# Minibinder design review: plasmid maintenance toxin (PemK-like)

The target was the PemK-like plasmid maintenance toxin from Pseudomonadota.

Target sequence: MLPTEPKVGWVFRYSYLWHWQHLEGREEGDKDRPALVLAIVETTEDGTPAVRVLPVTHTPPSDPGDAIEIPPATKRRLGLDDERSWIVLTESNRFVWPGPDVRPIDTETGYLGPLPPALFEEIKRRFVELARGQRHRATARSE

Starting minibinder: MKKYTIDELADILIEAKESGDEKKFQEAYDLLFAEFLADPNSEEVLKASEKLAERLGPGYFKIIQ

Co-folded model of the target and the binder:
């Protein structure tokens, strides 16, 4: 099923559009992947929430500050594979929830599950640091 | 690296929106988003949010925790 409401700190499956793909003029990602809901930005015009999401990848960061590895125990609880995975901090997608790129999964909530609170707070802190240093790019997704 | 206050970033965002400077708008937007995420209830953030709502209309920044 699809998740009905955005949940901050929760992981779902999503067709993420990498910034380089966006720069090439693409409007769709290559495949779905795990993604994290970093934040919800409520629009007051119609009450429809917008979200900021971060992608998960198996590609290790060239700079250790560019991503945070997901611990193996967390990966098992989320039902992810056993390959090393990182939450990328240097880019995000933003869109009005749920949009056309959220993928259904066979769970009661439509989510894989939440990150541990301490890990999520560390992701937020590091994201803010990178964004303040202008080492972050957001990509707006069309509806 | 030039550092702007939250109030200055709000002014930059407004000016970029009014002039149609999309690159400047996106840069200011991302910096403000980081400040709003870092401390959504600070006096500076709340004041900037009110200014943005007055000048650009609703929907610019309200982060739900």
């Amino acid at each position: 099923m699809l998740p009905t409401e955005p949940k901050v700190g929760w992981v779902f499956r999503y067709s993420y559009l990498w910034h380089w793909q966006h720069l090439e003029g693409r409007e769709e990602g290559d495949k779905d992947r795990p993604a994290l809901v970093l934040a919800i930005v409520e629009t007051t015009e119609d009450g429809t929430p917008a979200v900021r999401v971060l992608p998960v990848t198996h590609t290790p960061p060239s700079d250790p500050g560019d991503a945070i590895e997901i611990p193996p125990a967390t990966k098992r609880r989320l039902g992810l594979d056993d390959e090393r995975s990182w939450i990328v901090l240097t880019e995000s997608n933003r869109f009005v929830w749920p949009g056309p790129d959220v993928r259904p999964i066979d769970t009661e909530t439509g989510y894989l599950g939440p990150l541990p609170p301490a890990l999520f707070e560390e992701i937020k802190r590091r994201f803010v640091e990178l964004a303040r240093g202008q080492r972050h790019r957001a990509t707006a997704r069309s509806e | 690296m030039k550092k702007y206050t939250i109030d200055e970033l709000a002014d930059i965002l407004i000016e970029a929106k009014e002039s149609g400077d999309e690159k400047k708008f996106q840069e200011a937007y991302d910096l403000l988003f980081a400040e709003f995420l870092a401390d959504p209830n600070s006096e500076e953030v709340l004041k900037a949010s009110e200014k943005l709502a007055e000048r650009l209309g609703p929907g610019y920044f309200k982060i739900i925790q």

All structures and effects on binding described here were computed predictions, not measurements.

## 1. Q26M and I64A

Due to Q26M and I64A, the predicted interaction was undermined, and the starting design remained the current lead. In the binder's second helix, Q26 had hydrogen-bonded to target R94, whereas methionine only rested against it. In the C-terminal loop, A64 kept the backbone hydrogen bond and packing with target I40 but no longer reached E42. Either loss could have mattered.

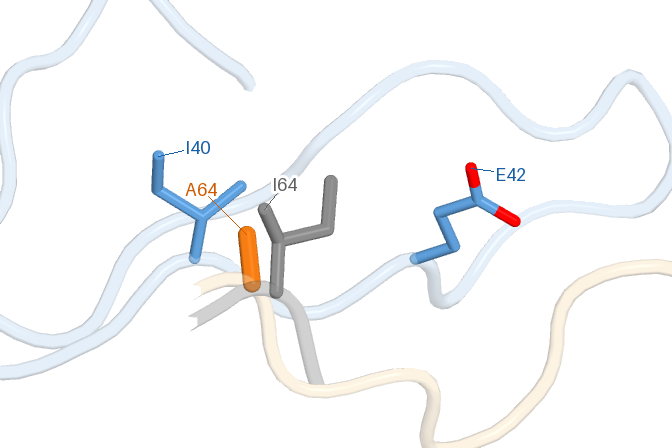
Binder replacement I64A beside target I40 and E42, with the old side chain gray, the new one orange and target residues blue. Dashes in these pictures mark polar contacts in a single prediction; the discussion ignores those that don't recur across predictions.

## 2. L31I, F33Q and Q65V

With L31I, F33Q and Q65V installed, the mutant was predicted to be a far inferior binder and was dropped. It could not be placed reliably on the target. Previously, binder F33 had nestled among target A39, V41, R52 and F127, binder L31 had lain against target R132 and Q134, and binder Q65 had hydrogen-bonded to target K124. A polar amide in the largely hydrophobic site of F33 was a plausible cause, though it was never tested alone.

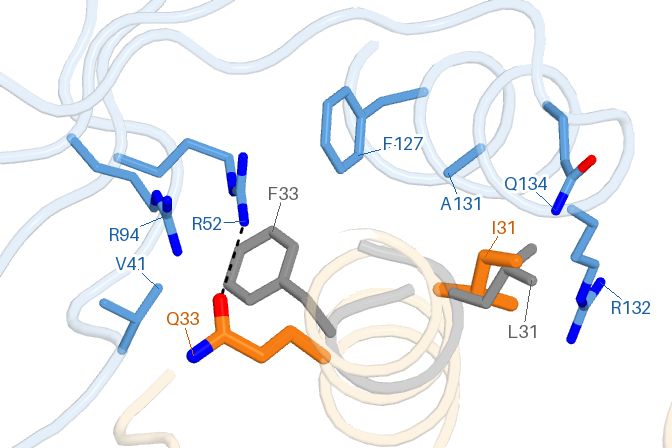
Binder F33Q and L31I with target V41, R52, R94, F127, A131, R132 and Q134.

## 3. Y29D and F61M

Against the target, the Y29D and F61M form was predicted to perform far better than the current lead, and it took over that role. Binder Y29 had leaned on target R94, while aspartate formed salt bridges with both R52 and R94. Loop position 61 remained peripheral, with methionine grazing target V41 and R52.

Elsewhere, binder D30 gained a hydrogen bond to the backbone of target A138, binder A34 settled against target A131, and binder P58 left target E45. A carboxylate between two arginines offered the likeliest explanation, although M61 may have contributed.

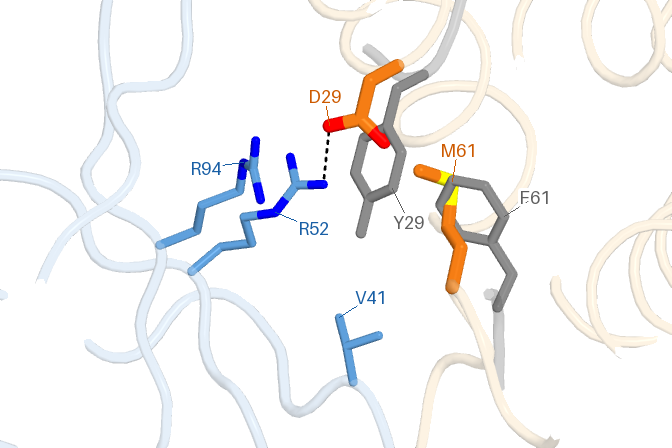
Binder Y29D and F61M with target V41, R52 and R94.

## 4. D30E and K62R

The replacements D30E and K62R weakened the modelled interaction and were not kept. Binder D30 had contacted target R137 and the A138 backbone, but the longer glutamate paired with target R52. Binder D29 lost its own bridge to that arginine, and binder Q26 lost its bond to target R94. Binder R62 preserved the backbone bond to target E42. The neighboring acids may have competed for one arginine.

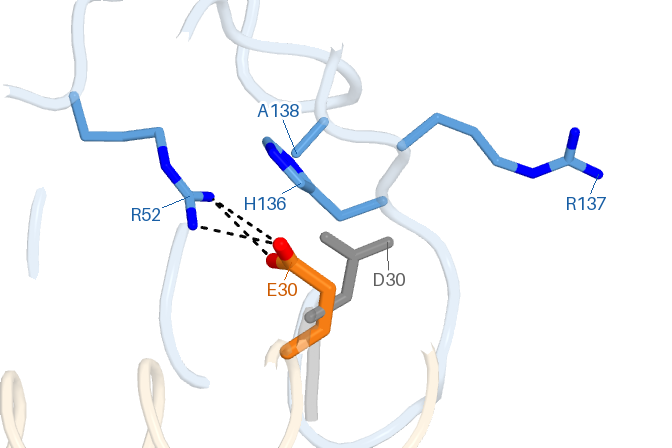
Binder D30E with target R52, H136, R137 and A138.

## 5. D29Y, K62R and I63V

Carrying D29Y, K62R and I63V, the mutant was expected to bind far less well than the current lead. Binder Y29 only brushed target V41, R52 and R94, giving up both salt bridges, and binder D30 lost its bond to target A138. In the loop, R62 retained the backbone bond to target E42, and binder position 63 stayed marginal. Removing the acid without a compensating contact probably accounted for much of the decline.

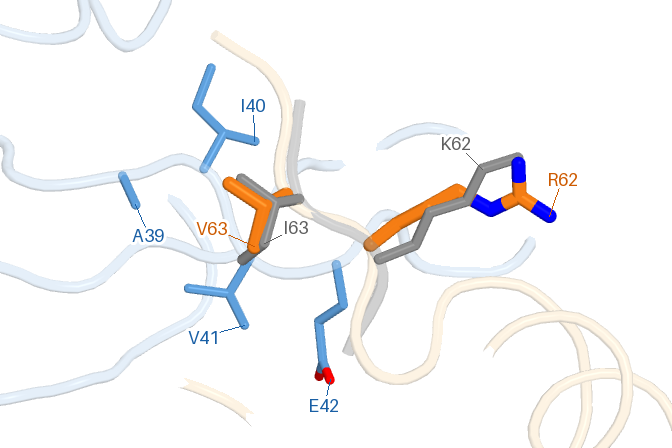
Binder K62R and I63V with target A39, I40, V41 and E42.

## 6. D30Q, L37P and M61I

The D30Q, L37P and M61I form fared far worse than the current lead in the prediction, which yielded no dependable bound arrangement. Binder L37 had filled a patch formed by target L38, K124, F127 and V128. Proline lacks the backbone hydrogen a helix needs, so it may have distorted the second helix as well as removing that packing. Its effect could not be separated from losing the charge of binder D30 or changing the lightly engaged M61.

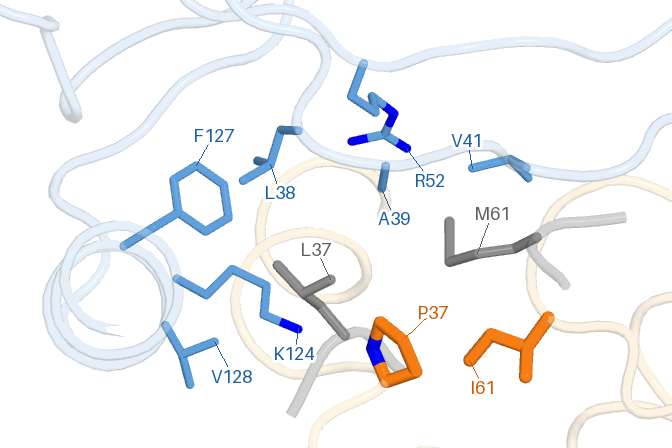
Binder L37P and M61I laid onto the earlier design's pose, with target L38, A39, V41, R52, K124, F127 and V128.

## 7. D30E and A53S

Owing to D30E and A53S, the computed interaction was greatly weakened, and the current lead stood. As in mutant 4, binder E30 took up target R52, while the binder lost its D29 bridge to that residue and its Q26 bond to target R94. Binder K62 added packing on target E42. Position 53, in the binder's third helix, made no lasting target contact as either residue, so the contacts did not explain the steeper fall.

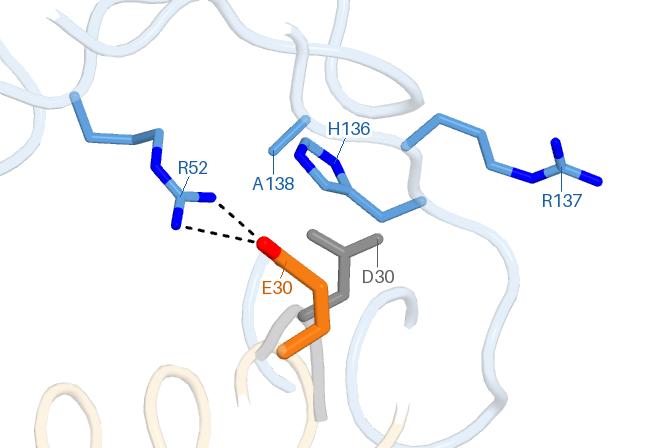
Binder D30E beside target R52, H136, R137 and A138.

## 8. D30Q, A34L and K62M

With D30Q, A34L and K62M in place, the design was predicted to be a much poorer binder. Binder Q30 hydrogen-bonded to target R52 instead of A138, and binder L34 reached target F127 as well as A131. However, binder L31 came away from target R132 and Q134, and loop positions 62 and 64 lost their backbone bonds to target E42 and I40. The bulkier leucine may have wedged the helix outward, though no mutant isolated it.

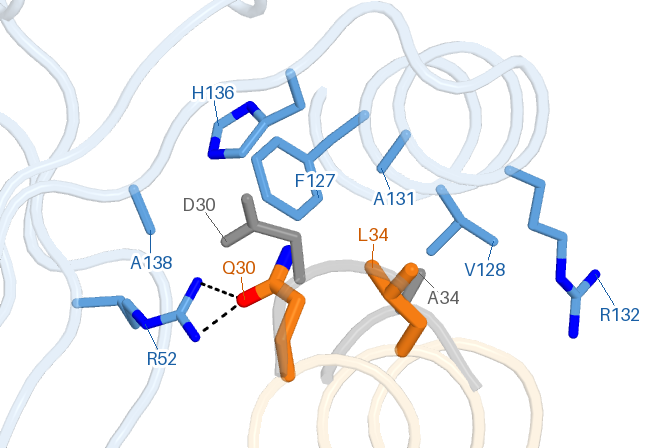
Binder D30Q and A34L with target R52, F127, V128, A131, R132, H136 and A138.

## 9. D29Y, M61L and K62R

Against the target, the D29Y, M61L and K62R form was modelled as far worse than the current lead. Binder Y29 packed against target R94 in place of the two salt bridges, and binder D30 again lost its bond to target A138. Binder L61 scarcely met target V41, while binder R62 added a salt bridge to target E42. That new ion pair apparently could not make up for the losses around position 29.

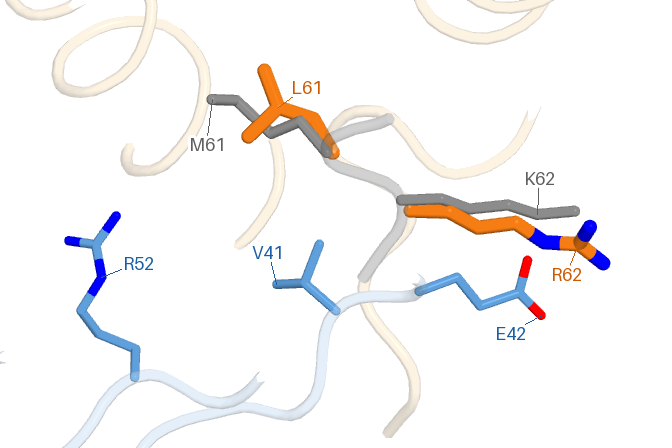
Binder K62R and M61L with target V41, E42 and R52.

## 10. P58L and I63F

Due to P58L and I63F, predicted binding declined, and neither was retained. Binder L58 packed on target E45, where proline had only skimmed T43 and T44. The loop also changed register: the backbone bond to target E42 passed from binder K62 to the formerly peripheral position 63, and the bond to target I40 passed from binder I64 to Q65. Binder I64 moved its packing from target I40 to V41. The shifted pairing seemed to fit less well despite its new contacts.

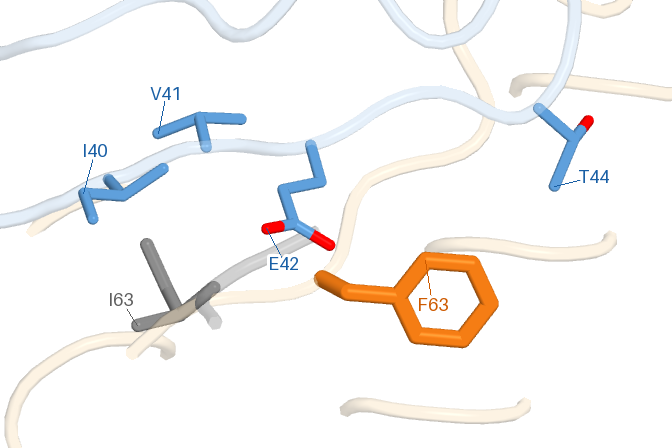
Binder I63F with target I40, V41, E42 and T44.

## 11. M1A, A34S and E35D

With M1A, A34S and E35D installed, the mutant was expected to be a far inferior binder. Target Q134 lost its packing with both binder M1 and L31. Binder S34 made only glancing contact where alanine had sat against target A131, while binder D35 kept the salt bridge to target R132. A hydroxyl may have suited that small nonpolar site poorly, but the loss around target Q134 was also a candidate.

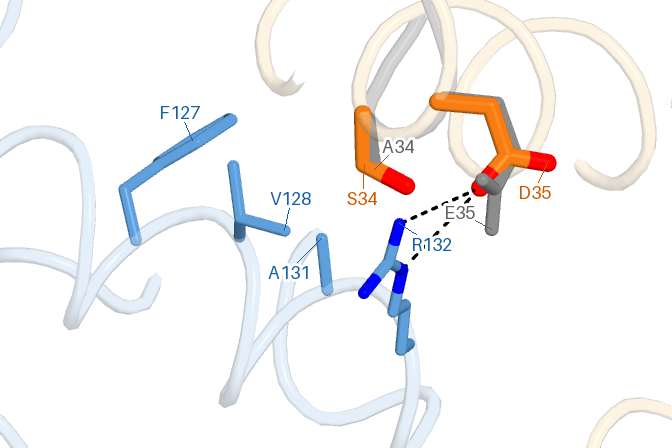
Binder A34S and E35D with target F127, V128, A131 and R132.

## 12. D30Y and K62W

The D30Y and K62W form was computed to perform far below the current lead. Binder Y30 spread over target A131, H136 and A138, bonding to the backbone of H136 instead of A138. Binder W62 lost the backbone bond to target E42, although binder G59 and Y60 picked up contacts with target T43 and E42. Binder Q26 released target R94, and binder L31 released target R132 and Q134. The large rings appeared to be accommodated at the expense of established contacts.

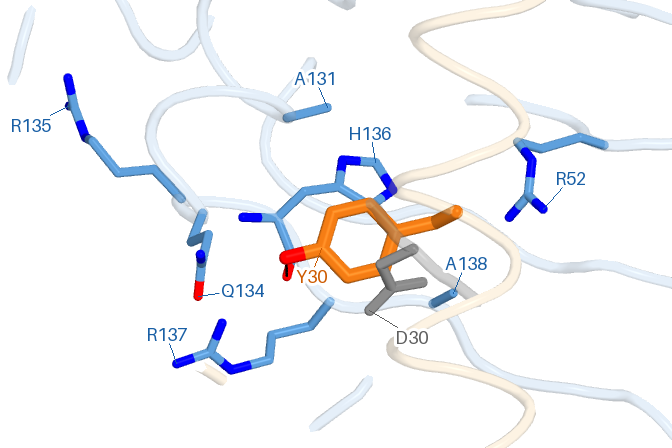
Binder D30Y with target R52, A131 and Q134 through A138.

## 13. L31Y, A38D and P58T

Together, L31Y, A38D and P58T severely undermined the predicted interaction. Binder Y31 kept contact with target R132 but not Q134. Binder D38 stayed on target V128 and added a salt bridge to R132, and binder T58 gained packing on target E45. Meanwhile, the binder lost its Q26 bond to target R94 and its A34 contact with target A131. Crowding around target R132, or a charge pressed against valine, may have outweighed the gains.

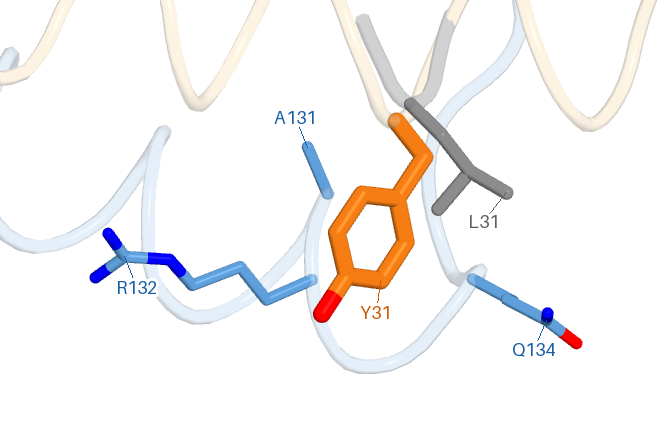
Binder L31Y with target A131, R132 and Q134.

## 14. E35K and A38F

Bearing E35K and A38F, the mutant was predicted to be a much weaker binder than the current lead. Binder E35 had formed a salt bridge with target R132, and lysine put a positive charge beside that arginine instead. Binder F38 rested on target V128, as alanine had. Repulsion was the simplest reading, although the added bulk could also have hurt.

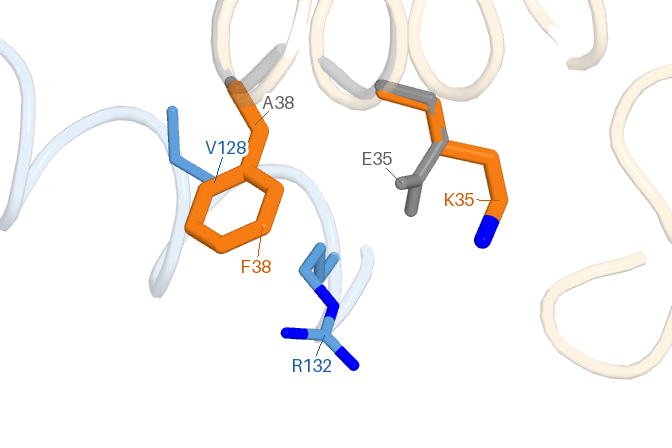
Binder A38F and E35K with target V128 and R132.

## 15. D30L, L37F and Y60K

Against the target, the D30L, L37F and Y60K form was expected to perform worse than the current lead. Binder L30 lay against target H136 and A138 without the former hydrogen bond. Binder F37 lost target V128 but kept the rest of its patch and added a backbone hydrogen bond to target K124. In the loop, K60 turned a faint contact with target E42 into a salt bridge, and binder G59 bonded to target T43. As in mutant 12, binder Q26 and L31 lost their partners, suggesting that larger side chains had nudged the helix.

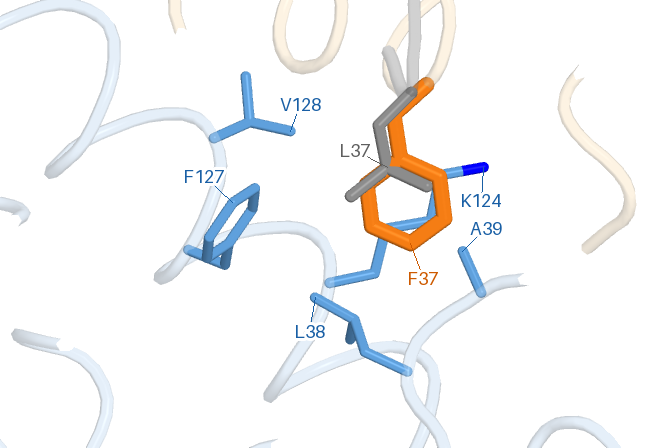
Binder L37F with target L38, A39, K124, F127 and V128.

## 16. A34L, K62L and I64E

Due to A34L, K62L and I64E, modelled binding fell sharply, and no trustworthy complex emerged. Binder A34 had fitted against target A131, while binder K62 and I64 had paired with the backbone of target E42 and I40. Glutamate at 64 would have put a negative charge where isoleucine had packed on those acidic and hydrophobic residues. That mismatch may have compounded crowding at 34, but neither could be confirmed.

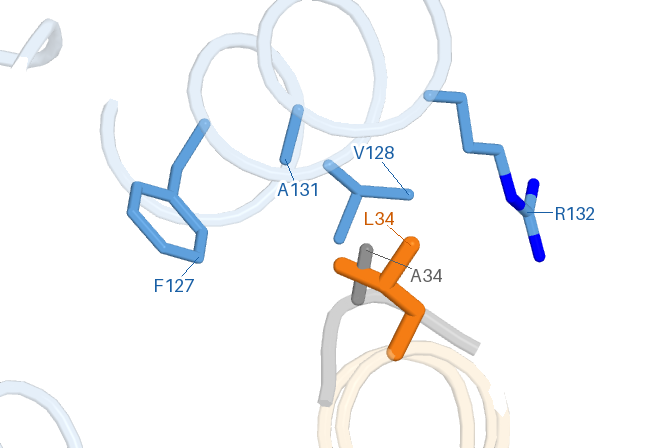
Binder A34L with target F127, V128, A131 and R132.

## 17. D29Y, D30E and L56F

With D29Y, D30E and L56F installed, the mutant was predicted to be a superior binder and became the current lead. Binder Y29 gave up both salt bridges and only skirted target V41, R52 and R94. Binder E30 bridged to target R52 and packed on A138, replacing aspartate's contacts with target R137 and the A138 backbone. Position 56, in the binder's third helix, made no steady target contact before or after.

Binder K17 gained a salt bridge to target E45, and the backbones of binder P58 and G59 bonded to target T43, while binder F33 lost a contact with target L38. D29Y and D30E had each appeared only in poorer mutants when apart, so glutamate may have helped only once the competing acid was gone. Alternatively, F56 may have repositioned the loop from within the binder.

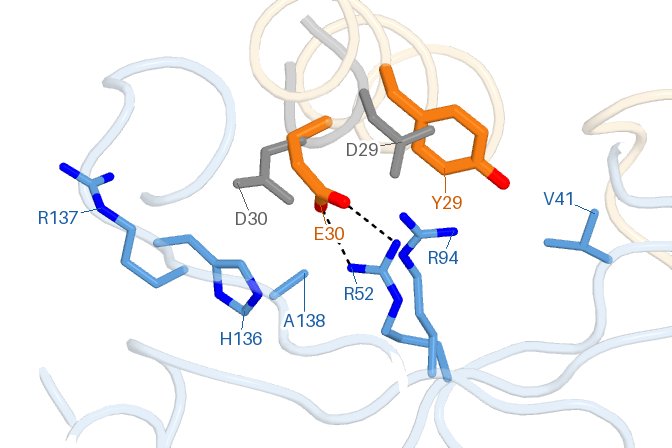
Binder D30E and D29Y with target V41, R52, R94, H136, R137 and A138.

## The final design and what the target wants

Mutant 17 was the best design overall, with a confidently modelled interface and far better predicted binding than the start. Because position 29 had returned to tyrosine, its net replacements were D30E, L56F and F61M.

Final sequence: MKKYTIDELADILIEAKESGDEKKFQEAYELLFAEFLADPNSEEVLKASEKLAERFGPGYMKIIQ

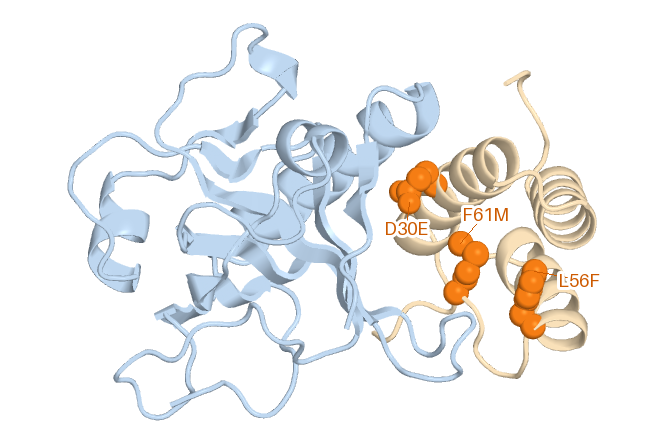
The whole final complex, with the target pale blue, the binder pale orange and side chains that differ from the start as orange spheres.

Every mutant combined replacements, so preferences at single positions remained inferences. The predictions favored a helix presenting an aromatic F33 to target A39, V41, R52 and F127, and an aliphatic L37 to target L38, K124, F127 and V128. Around that core, they favored small alanines at binder 34 and 38, facing target A131 and V128, and leucine at binder 31, facing target R132 and Q134.

The target's arginines called for polar partners: binder Q26 for R94, an acid at binder 35 for R132, and an acid for R52. Binder D29 with D30 supplied the last of these, as did Y29 with E30 in the best design, which also carried F56 and M61. The favored loop paired the backbones of binder G59 and M61 with target T43, binder K62 with target E42, and a hydrophobic binder I64 with target I40, supported by a bridge from binder K17 to target E45.

The predictions disfavored binders with a polar residue at 33, proline at 37, larger or polar residues at 34 and 38, a positive charge at 35, D29 alongside E30, or a shifted loop register. New contacts generally did not pay when they came with the loss of those made by binder Q26, L31 or the loop backbone.